Biochemist: The target is a DUF1818 family protein from Synechococcus sp. RSCCF101, with this sequence: MTSRSGRVIVEEGPGWRFSLDRTRETHALLLAGEDWAAEFTLQEGHDLARAAADLEREWSRCSANLMPEEELCLELERGELWVQLEGCRQQRTLRFVLTPAQPGRRGVEGAWHGAATRALMASLRLLRQGALTDAGGVDASPV

The starting design is a 71-residue minibinder: MDDYYVYVYLQYDPNSNNIRMRVIFYNEKEGERMIYTIKAPLNGKRTSLLSIPLRRGSGDFTFEFEFELED

Where do the two meet?

Structural biologist: Along a target strand running from Glu71 to Arg78, the preceding loop, and a helix carrying Leu55, Glu58, Arg61 and Cys62. The site is largely acidic, with a hydrophobic patch around Leu74 and Leu76. The binder's third strand pairs with the target strand through backbone hydrogen bonds from Arg33, Ile35, Thr37 and Lys39. Binder Met34 and Tyr36 cover the patch, and binder Glu32 forms a salt bridge with target Arg78. All structures and binding changes here are computed predictions, with no laboratory measurement behind them.

Biochemist: Each variant is compared with the best design so far, the reference. What happens when the binder takes A40K and P53A?

Structural biologist: The pair is predicted to be beneficial and becomes the reference. Binder Ala40 simply rests against target Glu70, whereas lysine forms salt bridges with both Glu69 and Glu70, a natural match for an acidic loop. On the binder's fourth strand, Pro53 lies against target Glu58 and Arg61, while alanine only grazes Cys62. Binder Lys39 also gains a salt bridge with target Glu71. The added charge pairing is a plausible cause, but the mutations are not separated here.

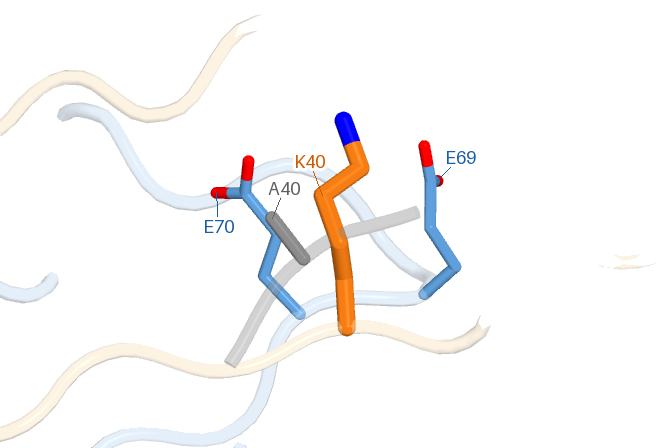
A40K beside target Glu69 and Glu70, with the old side chain gray, the new one orange and target residues blue. In every panel, a dashed line is a polar contact in that particular model; the text counts only contacts that most of the models share.

Biochemist: What about V6I, on the binder's first strand?

Structural biologist: It is predicted to be neutral, so the reference stays. Neither valine nor the slightly larger isoleucine makes steady contact with the target. Elsewhere, binder Arg55 moves off target Arg61, giving up both some packing and a like-charge encounter.

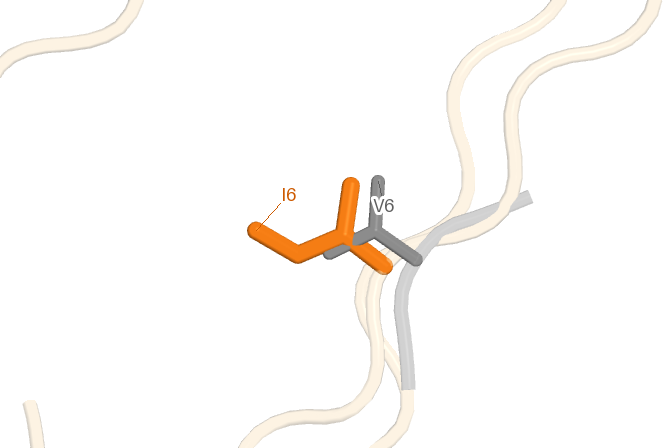
V6I, with no target residue close enough to be drawn.

Biochemist: And E32K, I38H and I52M together?

Structural biologist: That combination is predicted to be strongly deleterious. Binder Lys32 finds a salt bridge with target Asp54, but puts a positive charge beside Arg78, the glutamate's former partner. Binder His38 keeps the isoleucine's packing on target Leu66 and Glu70 and adds a hydrogen bond to Glu70. Binder Met52 loses the contact with target Cys62, and binder Lys40 lets go of target Glu69. The charge reversal is a likely contributor, though it isn't isolated.

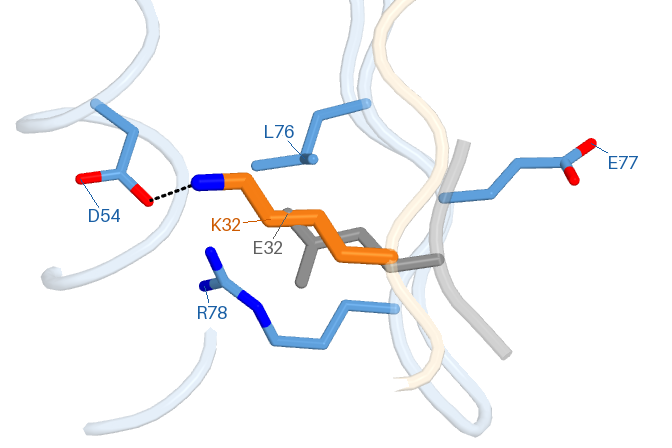
E32K with target Asp54, Leu76, Glu77 and Arg78.

Biochemist: How does I38K do alone?

Structural biologist: This mutation is predicted to be beneficial, and it is carried forward. Like the isoleucine, binder Lys38 lies against target Leu66 and Glu70, but it adds a hydrogen bond to Asn65 and a salt bridge with Glu70. Lysine seems to suit the spot because its hydrocarbon stem packs while its charged tip reaches polar partners. The gain comes despite binder Ile52 leaving target Cys62.

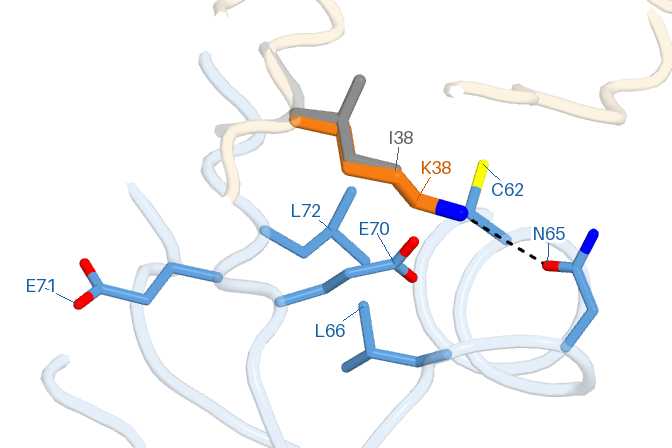
I38K among target Asn65, Leu66, Glu70 and Leu72.

Biochemist: Suppose the third strand takes E32I, Y36I and K38I.

Structural biologist: The predicted effect is strongly deleterious. Binder Ile32 touches target Arg78 but cannot pair with its charge. Binder Ile36 still meets target Cys62 and Leu74, but lacks the tyrosine's hydrogen bond and packing with Glu58. Binder Ile38 gives up the polar links to target Asn65 and Glu70, undoing the previous gain. Binder Met34 and Ile35 lose packing too. Isoleucine favors strands in general, but here it apparently cannot replace the polar groups.

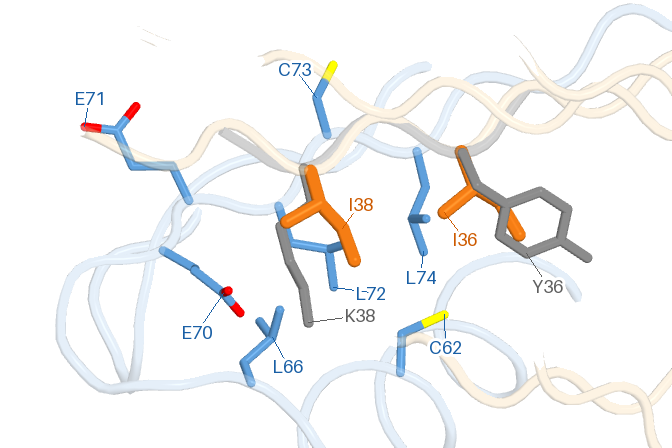
Y36I and K38I with target Cys62, Leu66, Glu70 and Leu74.

Biochemist: What does A53P, restoring the original proline, do?

Structural biologist: It is predicted to be deleterious against this reference. Binder Ala53 only brushes target Arg61 and Cys62, and proline settles more firmly on Cys62. The contacts don't explain why that fares worse.

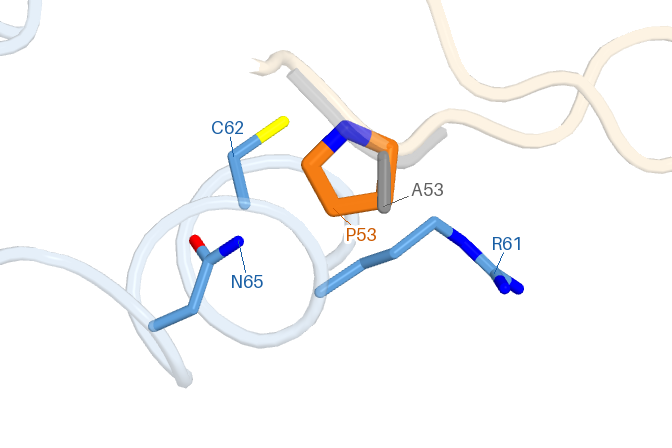
A53P near target Arg61, Cys62 and Asn65.

Biochemist: How about K38S with R56Q?

Structural biologist: Together they are predicted to be strongly deleterious. Binder Ser38 barely reaches target Glu70 and Glu71, so the lysine's packing, hydrogen bond and salt bridge all go. Binder Gln56 loses the arginine's faint contact with target Glu58, and binder Met34 slips off target Glu58 and Leu74. Serine is probably too short for its position, though both mutations also remove positive charge near an acidic surface.

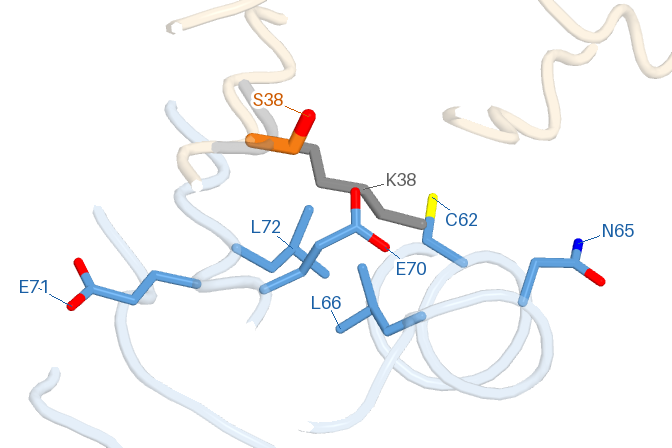
K38S with target Asn65, Leu66, Glu70 and Glu71.

Biochemist: And R20E with T47P?

Structural biologist: This variant is predicted to be deleterious. Neither binder position, on the second and fourth strands, has steady target contact before or after. Yet the interface shifts: binder Lys38 loses its salt bridge with target Glu70, and binder Met34 and Lys40 lose some packing. New links from binder Lys39 to target Glu86 and from binder Phe63 to target Arg61 evidently don't compensate. Proline may disturb its strand, or the added negative charge may matter.

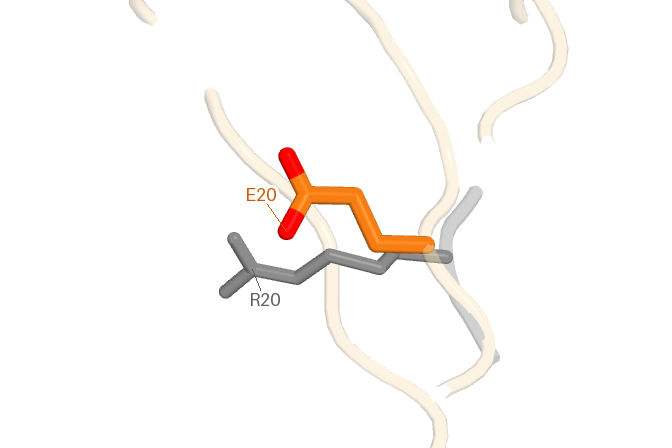
R20E, with no target residue near enough to show.

Biochemist: What is the effect of E32I by itself?

Structural biologist: Alone, it is predicted to be deleterious. Binder Glu32 lies on target Leu76 and pairs with Arg78, whereas isoleucine merely skims Leu76, Glu77 and Arg78. With no other mutation involved, this is good evidence that the glutamate matters, probably through both its charge and its fit.

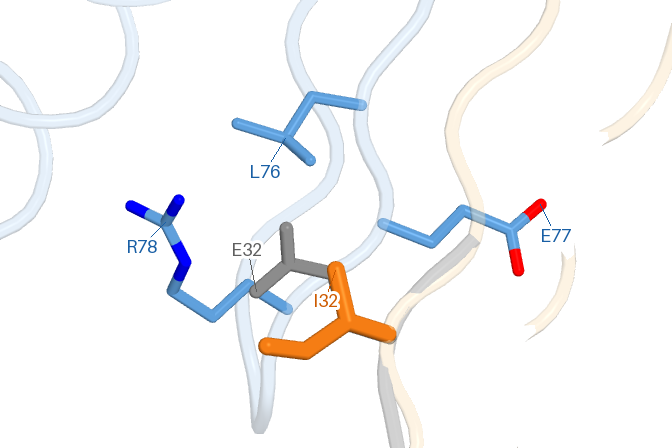
E32I beside target Leu76, Glu77 and Arg78.

Biochemist: And L50Y, on the fourth strand?

Structural biologist: The prediction is that it is deleterious. Binder Leu50 only just reaches target Glu70, and tyrosine finds no steady partner. Binder Lys40 also stops packing on target Glu69. The larger ring may unsettle its neighbors, but these small contact changes give no firm explanation.

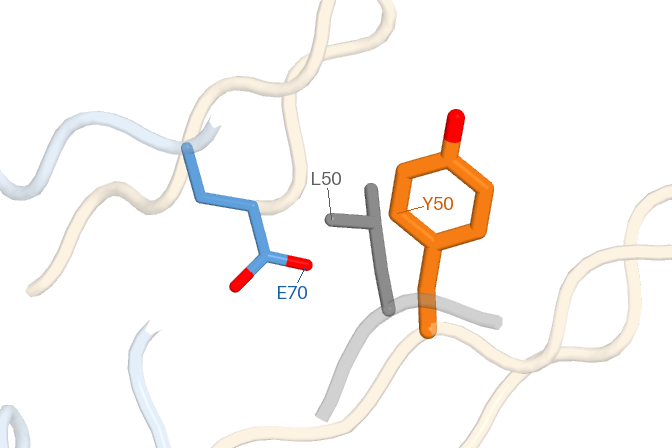
L50Y near target Glu70.

Biochemist: What about E32L combined with L54V?

Structural biologist: That is predicted to be deleterious as well. Binder Leu32 packs against target Leu76 and Arg78 but has no charge for the salt bridge. Binder Val54 retains only a slight touch on target Glu58, where leucine also brushes Arg61 and Cys62, and binder Met34 loses target Leu55 and Leu74. This fits the idea that packing alone is insufficient at position 32, although L54V may contribute.

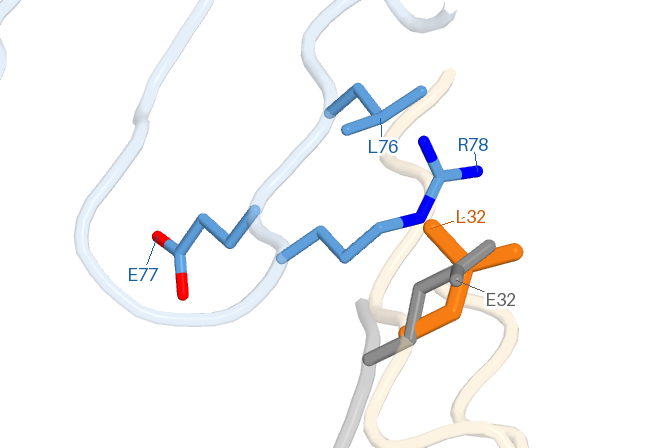
E32L with target Leu76, Glu77 and Arg78.

Biochemist: How does P41K fare?

Structural biologist: It is predicted to be neutral and is not kept. Binder Pro41 rests on target Glu69. Lysine, which unlike proline has a backbone NH, makes a backbone hydrogen bond with that residue, but no salt bridge. Meanwhile binder Met34 and Lys39 lose packing on target Leu74 and Glu71, respectively, so gains and losses may cancel.

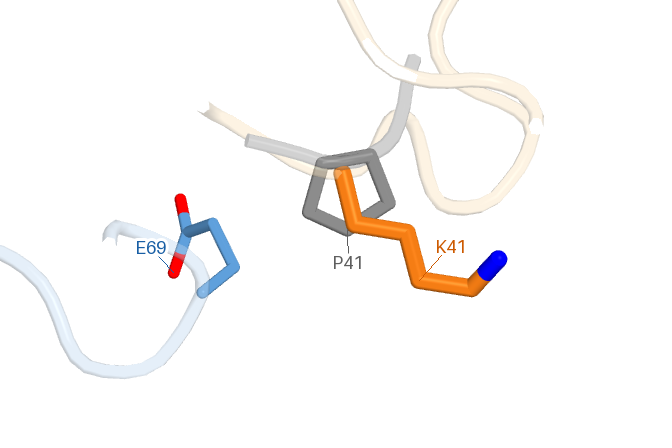
P41K next to target Glu69.

Biochemist: Take E32M, Y36I and K39E together.

Structural biologist: They are predicted to be strongly deleterious. No reliable binding arrangement emerges, so I can only reason from the reference. The mutations remove the binder's charged partner for target Arg78 and its hydroxyl for target Glu58, and put a glutamate where binder Lys39 pairs with target Glu71. Repulsion there is plausible, but the blame can't be divided.

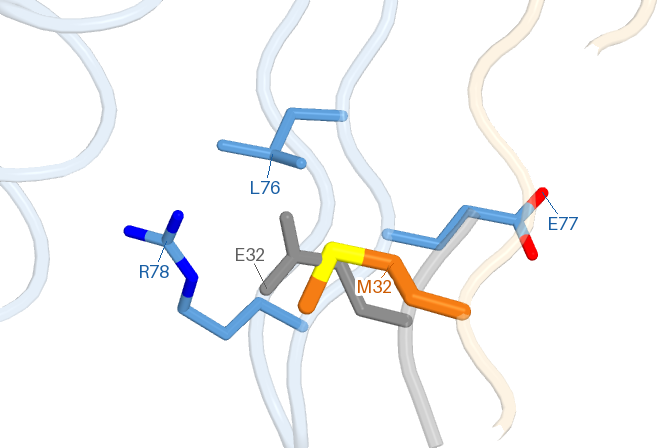
E32M laid onto the reference pose, with target Leu76, Glu77 and Arg78.

Biochemist: What comes of E30T, K39R and A53P?

Structural biologist: This set is predicted to be beneficial and becomes the reference. Binder position 30, in a loop, has no steady target contact either way. Binder Arg39 keeps the lysine's backbone hydrogen bond, packing and salt bridge with target Glu71. Binder Pro53 now lies against target Cys62 and Asn65, where alanine only brushes the helix, and binder Ser51 gains hydrogen bonds to target Asn65. Since A53P alone is predicted to be deleterious, its effect may depend on context, or the other mutations may outweigh it.

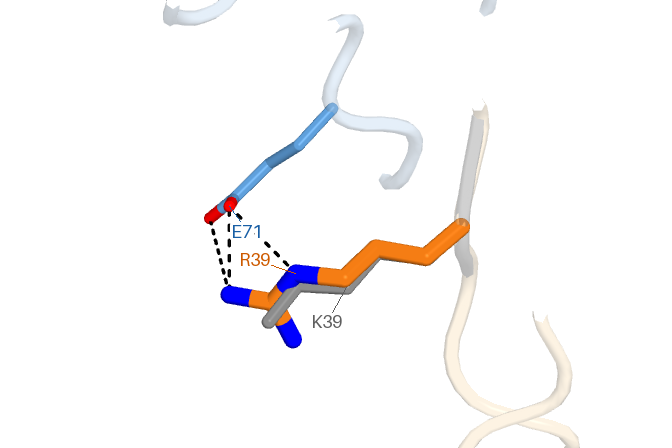
K39R beside target Glu71.

Biochemist: And E32I with M34F?

Structural biologist: The two are predicted to be strongly deleterious, and the binder's placement becomes too uncertain to read contacts. In the reference, binder Met34 nestles among target Leu55, Glu58, Leu74 and Leu76, and a rigid ring may fit there less well than a flexible chain. E32I, which removes the partner for target Arg78, has a milder effect alone. That points toward the phenylalanine, although the reference has changed in between.

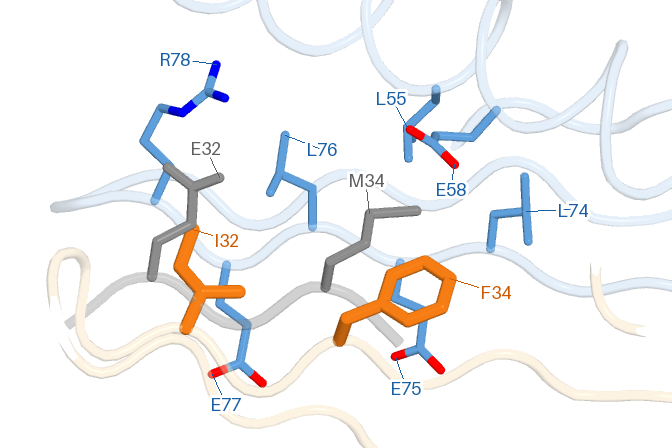
M34F and E32I laid onto the reference pose, with target Leu55, Glu58, Leu74, Leu76 and Arg78.

Biochemist: What about E28K and N43E, both in binder loops?

Structural biologist: This pair is predicted to be deleterious. Neither position holds a steady target contact before or after, and the only change is added packing of binder Lys38 on target Glu70. The contacts leave this result unexplained.

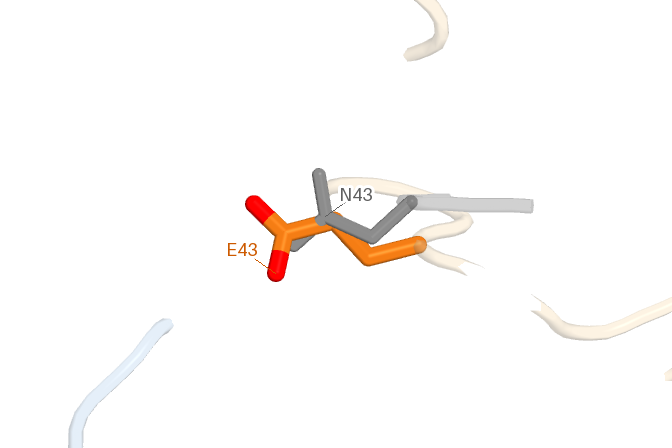
N43E, with no target residue within drawing range.

Biochemist: And D60I, on the binder's fifth strand?

Structural biologist: That mutation is predicted to be strongly deleterious. Binder Asp60 hardly touches target Arg61 in the reference, while isoleucine packs against it, as does binder Arg55. However, binder Lys38 and Ser51 lose their hydrogen bonds to target Asn65. I infer that the new packing shifts the binder at the expense of that polar network.

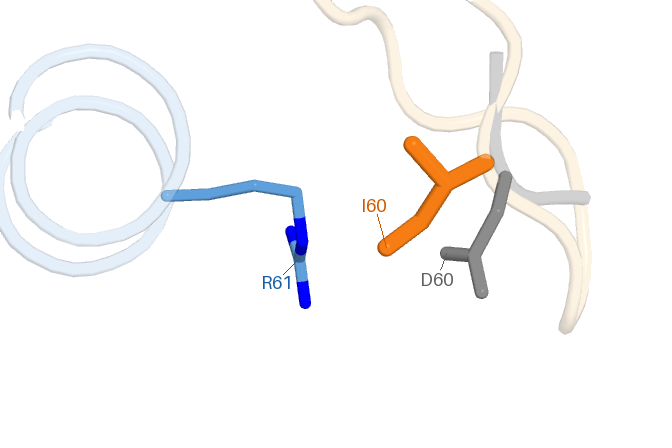
D60I beside target Arg61.

Biochemist: Which design is best overall?

Structural biologist: The one carrying E30T, I38K, K39R and A40K, with Pro53 restored. It is predicted to be far better than the start, with a confidently modelled interface. Its sequence is: MDDYYVYVYLQYDPNSNNIRMRVIFYNEKTGERMIYTKRKPLNGKRTSLLSIPLRRGSGDFTFEFEFELED

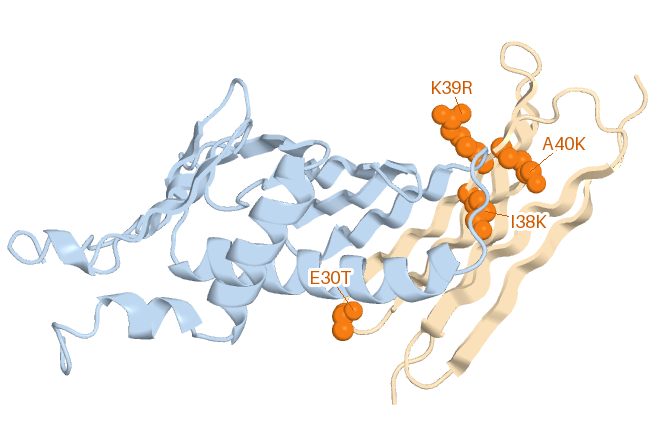
The final complex, with the target pale blue, the binder pale orange and side chains that differ from the start as orange spheres.

Biochemist: So what does this target want from a binder?

Structural biologist: The predictions favor a strand paired with the target's through binder positions 33, 35, 37 and 39, with side chains matched to the local charge. At one end, binder Glu32 and Arg33 pair with target Arg78 and Glu77. At the other, long positive side chains at binder positions 38 to 40 meet target Glu70 and Glu71, with the clearest evidence for Lys38. Between them, binder Met34 covers the leucine patch and Tyr36 hydrogen bonds to target Glu58, though both are changed only in combinations. From the fourth strand, binder Ser51 and Pro53 engage target Asn65, and Arg56 pairs with target Glu58.

The predictions argue against hydrophobic replacements for binder Glu32 or Asp60, and against tyrosine at 50. Less certainly, they disfavor a positive charge at 32, a ring at 34, isoleucine at 36, a short side chain at 38 and an acid at 39. Extra packing is not favored when it costs the polar contacts.